The target was the hydrogenase maturation protease from Synechococcaceae.

Target sequence: MTAVVIGFGNRLRRDDGAGQRLAEWLARRRRPGLVVRACHQLTPELVALLPAASRVLFIDASLALARPQLQPLLATPPSAAEPFSHALTPQQLLALAEQLLGAKPAAWQLLIPAHHLQLGEGLSPATAAACRAAWPLLRHWLKGDA

Starting antibody Fv, numbered sequentially along each chain: VH: QVQLTESGPGLVAPSQSLSITCTVSGFSLTSYEVHWVRQPPGKGLEWLVVILPDGSEYYNSALKSRLSISKDNSKSQVFLKMNSLQTDDTAMYYCARDFTLTYWGQGTTLTVSS VL: DIELTQSPATLSVTPGDSVSLSCRASQSVVVTLHWYQQKSHESPRLLIKYIKLLDSGIPSRFSGSGSGTDFTLSINSVETEDFGMYFCQQSFGNIGTFGGGTKLEIK

In silico complex, binder last:
């Protein structure tokens, strides 16, 4: 059984790249039994990672938070009027994977406070500090205790 | 409601350039991608290009050297440019939204003829 | 770019028949394979998205199946309004490609 981590966001919009940065840092550790992806956005192709996965973690930036948060996720089927788009939410990707492939990994998200989303590379000092503060939550999830 | 409307020159001489506009309403170009698709008379559909909300562009590789796409988010307009037109570029040109191509415009005809 | 081959090019049937239309990809498109109907002088209409998910308002006599490289659109008990062109399309890697189409016509 494989654990999957997917960090996503736009690296060219400052703090919106936080999910990718954390995923890249995790990927460099080359942990056995862990598949890590850093991507600009969630696309339908990512469903292919989920049938073999027992657990999945999405890492994303969020403007609405004061502190990093680790939360469970449930699949949210799209409404009849709202198609699956190319840029999916984690909940939509989970719903697509379930509907098409029968995949039902235990799903979580790790949200990183974002402060600056203007054009530019690199995290603000506040978001960089939030990434460091998020590491214990990530470690907790990696141990399966989440 | 979601609408897409194409407009273009109708008739263009060979070797010249085409510029076609897709005007959208009911959604923001900062939230949704827009595609261009063409259909020669009596033939099938050919996907040309997409522009994403963040401005990233992806092209049909066979036509990439002659195509460009751009947009003006504030005017709700997407622009297709094609250089070095030939008679076999004669087609109905559509814009569409979503990678599932859920919403289509009515199309605009381009004829390439002397 | 991924190529899509549709077969047959033309399918002649009587209303009430059940039919299957084939789309084959030159390499895996994972799940990003969609089906469209086009009637004369109309824009294409989305029927099925992501292999087998019916779009809103599409009759249940339409269904899709397949995986990876081989995909099928099925119509159970063809109705007179179903005659027209059918196209498959893939969107893997943000690059779209259409198949050549199948004409469904009355026998």
């Amino acid at each position: 059984m494989t654990a999957v981590v997917i960090g996503f966001g736009n690296r060219l919009r400052r703090d919106d790249g936080a999910g990718q940065r954390l995923a890249e840092w995790l990927a460099r550790r080359r942990r056995p039994g862990l598949v890590v992806r850093a991507c600009h956005q969630l696309t339908p192709e990512l469903v292919a990672l989920l049938p073999a996965a027992s657990r999945v973690l999405f890492i994303d930036a969020s403007l609405a938070l004061a502190r990093p948060q680790l939360q469970p996720l449930l699949a949210t089927p799209p409404s009849a009027a709202e198609p699956f788009s190319h840029a999916l939410t984690p909940q939509q990707l989970l719903a697509l994977a379930e509907q098409l492939l029968g995949a039902k990994p235990a799903a979580w998200q790790l949200l990183i406070p974002a402060h600056h989303l203007q054009l530019g590379e690199g995290l603000s000092p506040a978001t960089a500090a939030a990434c460091r503060a998020a590491w214990p939550l990530l470690r907790h999830w990696l141990k399966g205790d989440a | 409601q979601v609408q897409l409307t194409e407009s273009g020159p109708g008739l263009v001489a060979p070797s010249q350039s085409l510029s076609i506009t897709c005007t959208v309403s009911g959604f923001s170009l900062t939230s949704y991608e827009v595609h261009w698709v063409r259909q020669p008379p009596g033939k099938g559909l050919e996907w040309l290009v997409v522009i994403l909300p963040d401005g990233s562009e992806y092209y049909n590789s066979a036509l990439k050297s002659r195509l460009s796409i751009s947009k003006d988010n504030s005017k709700s307009q997407v622009f297709l440019k094609m250089n070095s037109l030939q008679t076999d570029d004669t087609a109905m040109y559509y814009c569409a939204r979503d990678f599932t191509l859920t919403y289509w415009g009515q199309g605009t005809t381009l004829t390439v003829s002397s | 770019d991924i190529e899509l081959t549709q077969s047959p090019a033309t399918l002649s049937v009587t209303p009430g028949d059940s039919v299957s239309l084939s789309c084959r990809a030159s390499q895996s498109v994972v799940v990003t394979l969609h089906w469209y109907q086009q009637k004369s002088h109309e824009s294409p209409r989305l029927l099925i998205k992501y292999i087998k998910l019916l779009d809103s308002g599409i009759p249940s006599r339409f269904s899709g199946s397949g995986s990876g490289t081989d995909f099928t659109l099925s119509i159970n008990s063809v109705e007179t309004e179903d005659f027209g062109m059918y196209f498959c399309q893939q969107s893997f890697g943000n690059i779209g490609t259409f198949g050549g189409g199948t004409k469904l016509e009355i026998k």

All structures were predicted, and every effect on binding was a computational judgment of the modelled interface rather than a measurement.

## Candidate 1

Heavy-chain D54S with light-chain V30F appeared highly detrimental to predicted binding. In the starting design, D54 had grazed target N10 and H40, and V30 had grazed target E45 and A48. The candidate had no reliable pose, so its contacts could not be read. Phenylalanine may have been too bulky beside the target helix, but the lost aspartate could also have mattered. The starting design remained the incumbent, the best so far.

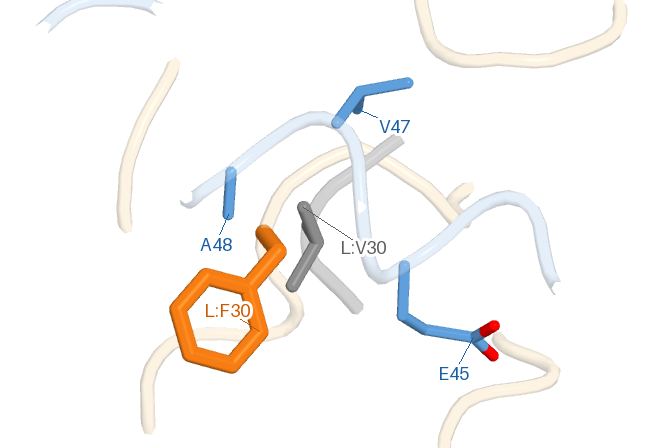
Light-chain V30F near target E45, V47 and A48, with the old side chain gray, the new one orange and target residues blue. In every panel, a dashed line is a polar contact in that particular model; the text goes by what most predictions agree on, which may be fewer bonds.

## Candidate 2

The light-chain V30Y/S56Y variant was predicted to bind less tightly than the incumbent. S56, in CDR-L2, had made no lasting contact, while V30, in CDR-L1, lay at the edge of the interface. Again the placement was uncertain. Two setbacks with rings at position 30 hinted at limited room there, though neither mutation was tested alone. The incumbent stayed.

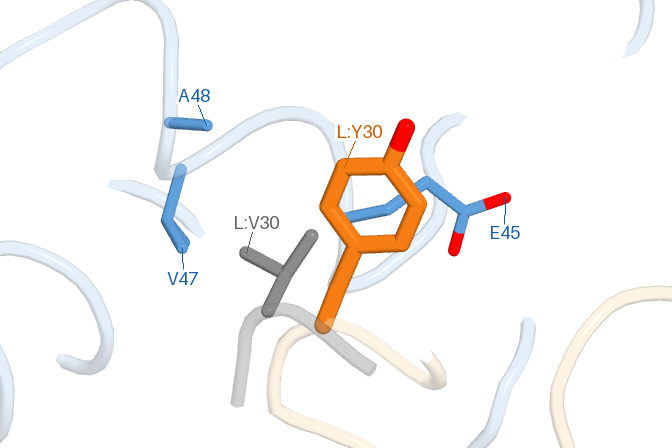
Light-chain V30Y beside target E45, V47 and A48.

## Candidate 3

The variant combining heavy-chain D98E/T100S with light-chain V31W was a much weaker predicted binder and was discarded. Neither CDR-H3 residue had touched the target consistently, whereas V31 had nestled against target P44, V47 and L100. No dependable pose emerged. Tryptophan plausibly overfilled a hydrophobic spot suited to valine, although the heavy-chain mutations might have disturbed their loop.

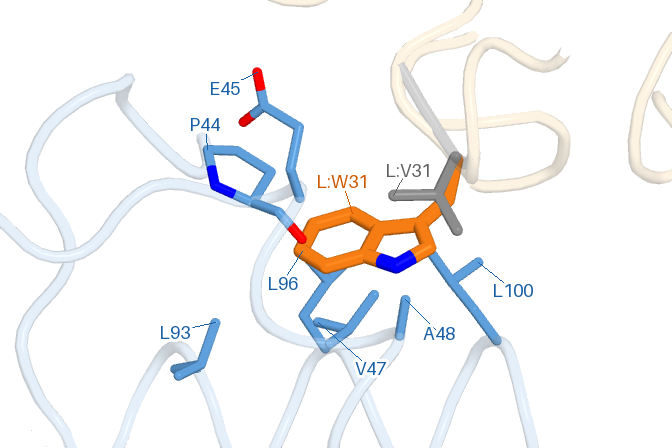
Light-chain V31W, laid onto the earlier design's pose, among target P44, V47, L96 and L100.

## Candidate 4

Light-chain Y50F/F92H was examined next, and it enhanced predicted binding. Y50 had rested against target P44, L96 and L100; F50 kept these contacts and added F84, plausibly because a ring without a hydroxyl suited the nonpolar patch. H92 lay against target E45 as F92 had, but also hydrogen-bonded to it, which phenylalanine's side chain cannot do. Heavy-chain E33 and L52 also engaged target H86. Either mutation could have driven the gain, and both entered the new incumbent.

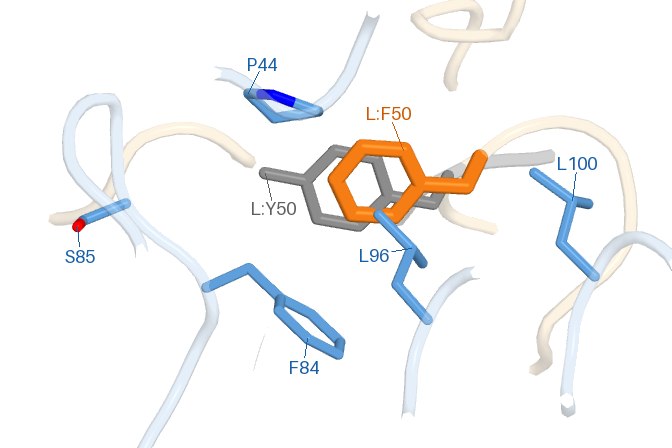
Light-chain Y50F among target P44, F84, L96 and L100.

## Candidate 5

Introducing heavy-chain L52I/Y103H with light-chain S91D lowered predicted binding. I52 contacted target H86 as L52 had, while H103 lost the tyrosine's faint touch on target A80. D91, like S91, only brushed target E45, but placed a negative charge near that glutamate. Repulsion may have outweighed new contacts from heavy-chain D54 to target H40 and from light-chain T32 to target P44. The incumbent was retained.

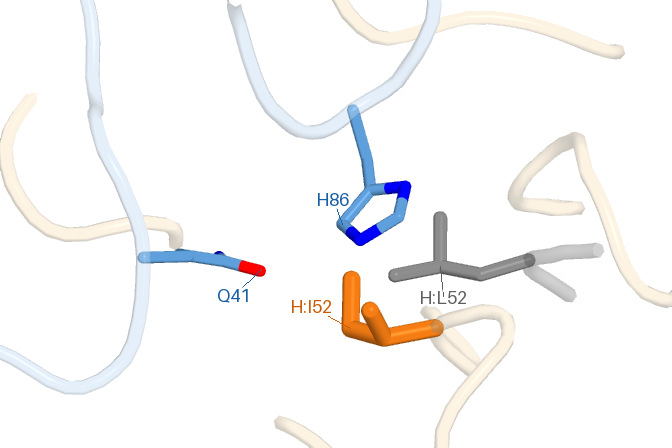
Heavy-chain L52I near target Q41 and H86.

## Candidate 6

In the light-chain F50Y/N94P variant, the modelled hold on the target was far weaker. F50 had occupied the hydrophobic patch, and N94 had hydrogen-bonded to target H86. The new pose could not be trusted. Tyrosine at 50 had been workable in the starting design, which cast suspicion on proline: it lacks asparagine's polar side chain and could have distorted CDR-L3. Neither mutation was kept.

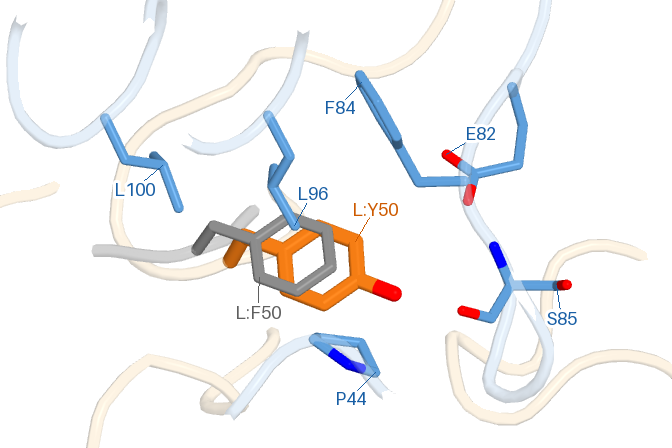
Light-chain F50Y with target P44, F84, L96 and L100.

## Candidate 7

Heavy-chain F99Y with light-chain K52R appeared inconsequential for predicted binding. Y99 covered target P44, S85 and H86 just as F99 had. R52 preserved lysine's packing and hydrogen bond with target L100, and added a bond to the backbone of Q99. That bond brought no evident benefit, perhaps because exposed polar groups are already well satisfied by water. The incumbent stood.

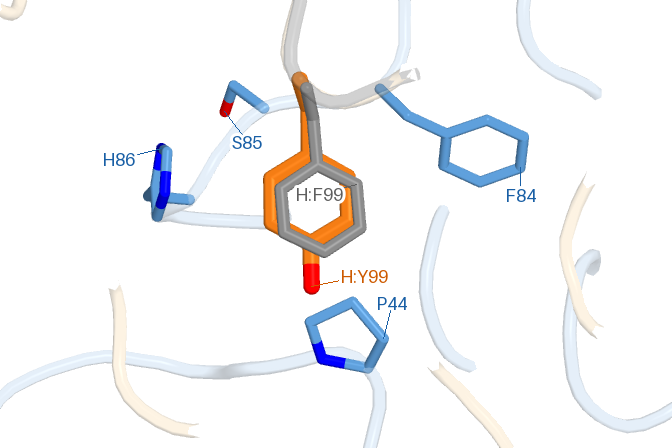
Heavy-chain F99Y against target P44, F84, S85 and H86.

## Candidate 8

The light-chain F50W/L53T variant was expected to bind far less tightly than the incumbent and was dropped. Its pose was unresolved. Tryptophan may have been too large for the patch that F50 filled, while threonine offered less nonpolar surface than L53 had laid against target Q99. The two effects could not be separated.

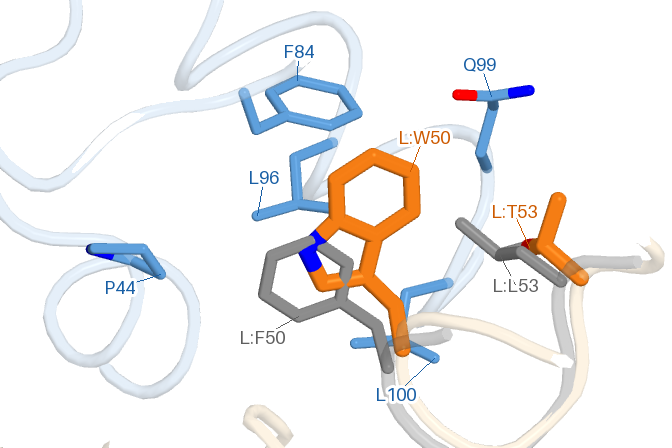
Light-chain F50W/L53T, laid onto the earlier design's pose, near target P44, F84, L96, Q99 and L100.

## Candidate 9

The heavy-chain Y32G/E33D/F99Y variant was a stronger predicted binder and became the incumbent. G32 gave up most of tyrosine's contact with target P83. The shorter D33 still hydrogen-bonded to target H86, but packed against S85 instead. Y99 added contact with target F84, including a backbone-to-backbone hydrogen bond. Heavy-chain V50 reached target H86 and R97 reached A80 and P83, while light-chain N94 lost its bond to H86.

Since F99Y had brought no net gain in candidate 7, the smaller CDR-H1 residues may have let this target loop settle closer.

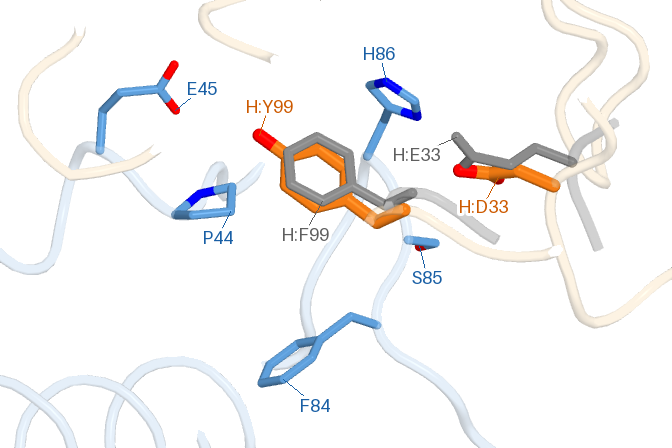
Heavy-chain F99Y and E33D with target P44, F84, S85 and H86.

## Candidate 10

Heavy-chain D33E was paired with light-chain L53G, and predicted binding was greatly diminished. E33 kept the hydrogen bond to target H86 and added packing and a bond to its backbone. G53, however, lost leucine's contacts with target Q99 and L100. Because glutamate had served at 33 in earlier incumbents, the missing leucine was the likelier cause. The candidate was set aside.

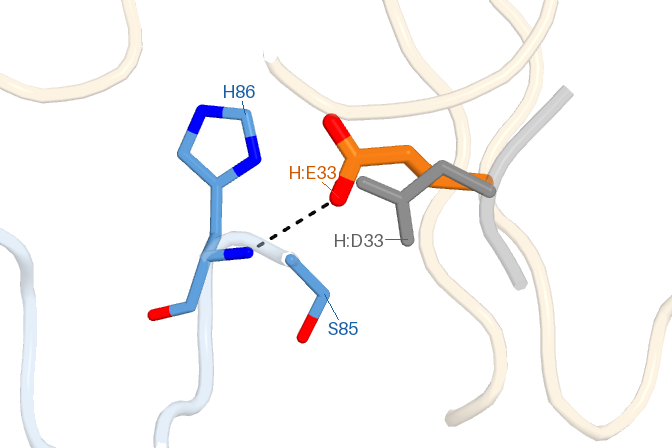
Heavy-chain D33E beside target S85 and H86.

## Candidate 11

Introducing heavy-chain H35L/V50M/L52G raised predicted binding. All three positions had bordered target H86. L35 lost histidine's slight contact, M50 maintained valine's packing, and G52 barely reached the target. Meanwhile, heavy-chain D33 and Y58 gained packing against H86, and S56 hydrogen-bonded to it. Removing the leucine may have let the histidine sit deeper, against a flexible methionine. Although heavy-chain Y99 lost its contacts with target F84, all three mutations were carried forward.

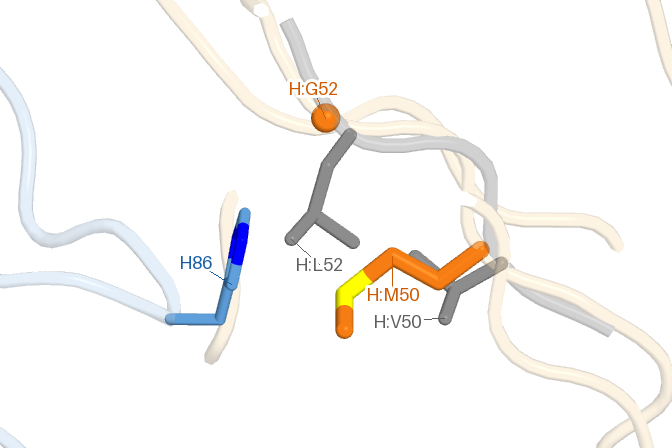
Heavy-chain V50M and L52G around target H86.

## Candidate 12

With heavy-chain Y58R/Y99F and light-chain K52S, the computed hold on the target was weaker. F99 reproduced tyrosine's contacts, but R58 lost the packing against target H86. S52 was apparently too short to keep lysine's bond to the target L100 backbone, and light-chain T32 slipped off target E45. The losses at 58 and 52 seemed the likeliest explanation, and the incumbent was unchanged.

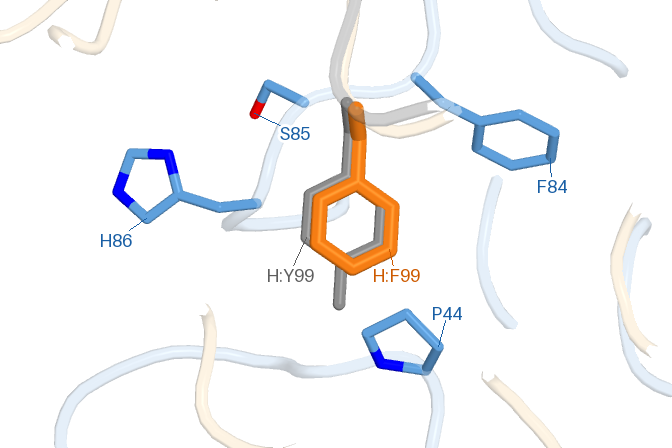
Heavy-chain Y99F with target P44, F84, S85 and H86.

## Candidate 13

Heavy-chain R97G with light-chain G93H appeared beneficial to predicted binding, and both joined the incumbent. H93 kept glycine's backbone hydrogen bond to target E45 without adding a contact. G97 surrendered arginine's contact with target P83, but heavy-chain F27 now met P83, P53 met S85, and D98 bonded to the F84 backbone. Removing a long side chain may again have made room for the target loop, though a contribution from H93 could not be excluded.

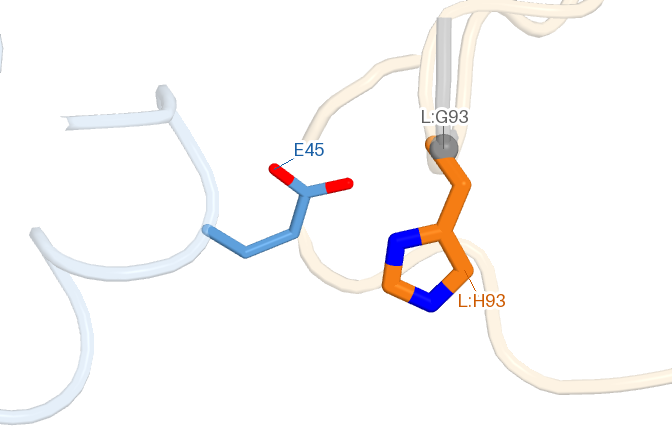
Light-chain G93H next to target E45.

## Candidate 14

The light-chain F50G/L53F variant was predicted to bind much less tightly and was not adopted. G50 abandoned target P44, F84 and L96, only skimming L100 and L101. F53 shifted from target Q99 and L100 to L100, L101 and G102. Light-chain K52 lost its grip on L100, and T32 left target E45, although H93 gained a bond there. Without the ring at 50, CDR-L2 seemed to have slid along the target.

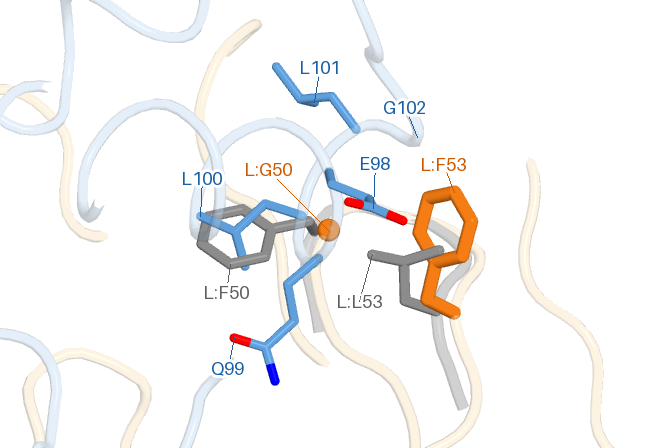
Light-chain L53F and F50G, with the old binder laid onto the new pose, near target Q99, L100, L101 and G102.

## Candidate 15

The variant carrying heavy-chain D33L and light-chain F50Y/L53H was a far weaker predicted binder, so the incumbent remained. No credible pose was available. Leucine could not have supplied D33's side-chain hydrogen bonding to target H86, and both light-chain mutations added polarity near target L100. Two parts of the interface may therefore have suffered at once.

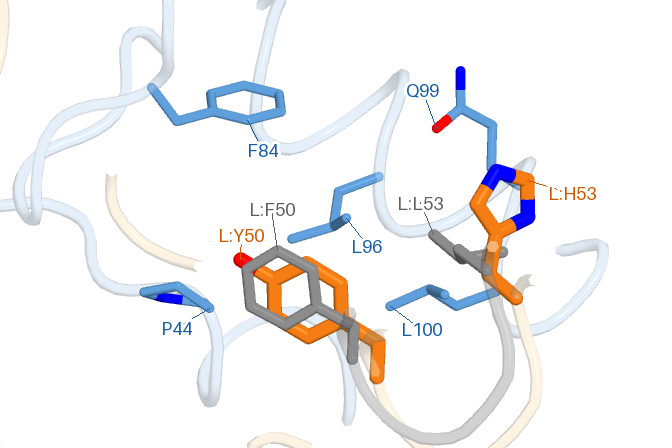
Light-chain F50Y/L53H near target P44, F84, L96, Q99 and L100.

## Candidate 16

Light-chain L53K/H92N was examined, and it sharply reduced predicted binding. K53 exchanged leucine's packing on target Q99 and L100 for a hydrogen bond to Q99. N92 still touched target E45 but lost histidine's hydrogen bond, and light-chain T32 moved from E45 to P44. The new polar contact apparently did not repay these losses, and neither mutation was retained.

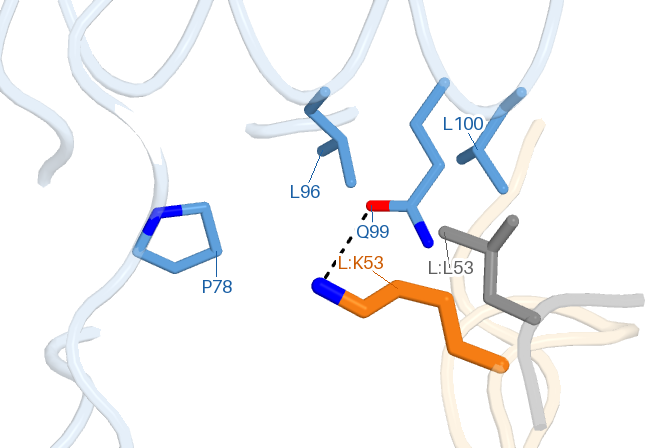
Light-chain L53K beside target L96, Q99 and L100.

## Candidate 17

Introducing heavy-chain F27G with light-chain K52R left predicted binding essentially intact. G27 lost the contact with target P83, suggesting that this contact was dispensable. R52 matched lysine's packing and backbone hydrogen bond at target L100, echoing candidate 7. With no clear gain, the incumbent was kept.

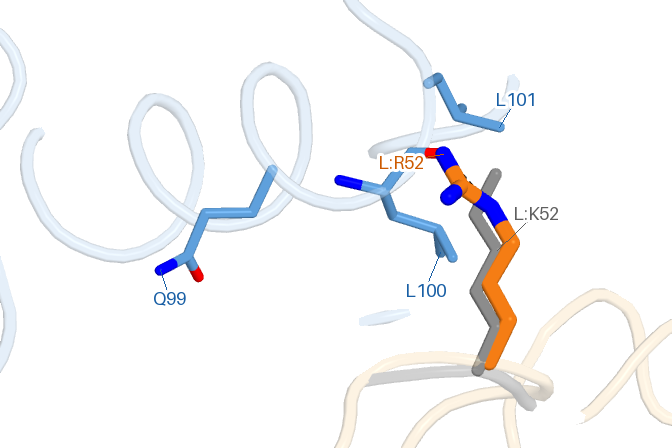
Light-chain K52R with target Q99, L100 and L101.

## The final design

Candidate 13 was the best overall, with a confidently modelled interface and far better predicted binding than the starting design. It carried heavy-chain Y32G/E33D/H35L/V50M/L52G/R97G/F99Y and light-chain Y50F/F92H/G93H.

Final sequence: VH: QVQLTESGPGLVAPSQSLSITCTVSGFSLTSGDVLWVRQPPGKGLEWLVMIGPDGSEYYNSALKSRLSISKDNSKSQVFLKMNSLQTDDTAMYYCAGDYTLTYWGQGTTLTVSS VL: DIELTQSPATLSVTPGDSVSLSCRASQSVVVTLHWYQQKSHESPRLLIKFIKLLDSGIPSRFSGSGSGTDFTLSINSVETEDFGMYFCQQSHHNIGTFGGGTKLEIK

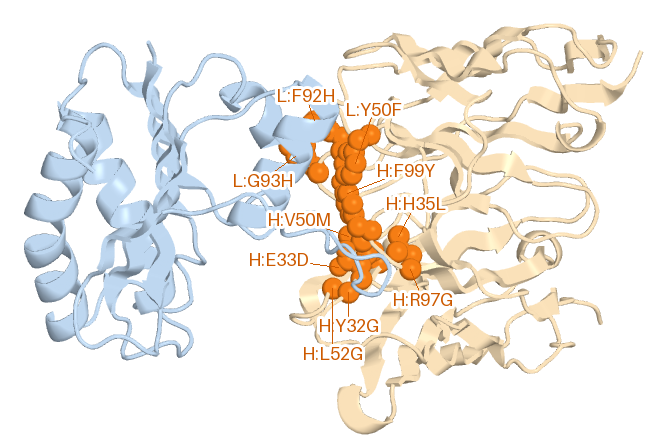
The whole final complex, with the target pale blue, the binder pale orange and side chains that differ from the start as orange spheres.

Because mutations always came in groups, the preference at any one position remained an inference. On the target's helices, the predictions favored nonpolar packing: light-chain F50 against P44, L96, L100 and the neighboring loop's F84, a compact V31 against V47 and L100, and L53 against Q99 and L100. Light-chain position 52 suited lysine or arginine, each long enough to bond to the target L100 backbone. Target E45 was best served by hydrogen bonds from the light-chain H92 side chain and the backbone at 93.

At the target loop spanning P83 to H86, the predictions favored an acidic residue at heavy-chain 33, with M50, S56 and Y58 completing the surroundings of H86. An aromatic ring at heavy-chain 99 lay along the loop, and D98 bonded to its backbone. Glycines at heavy-chain 32, 52 and 97 each accompanied a gain, probably by making room.

The predictions disfavored designs with large rings at light-chain 30 or 31, replacements for F50 or L53, an acid at 91 near target E45, or proline at 94. They also disfavored designs that lost the heavy-chain acid at 33 or ring at 58, or that traded established hydrophobic packing for a hydrogen bond.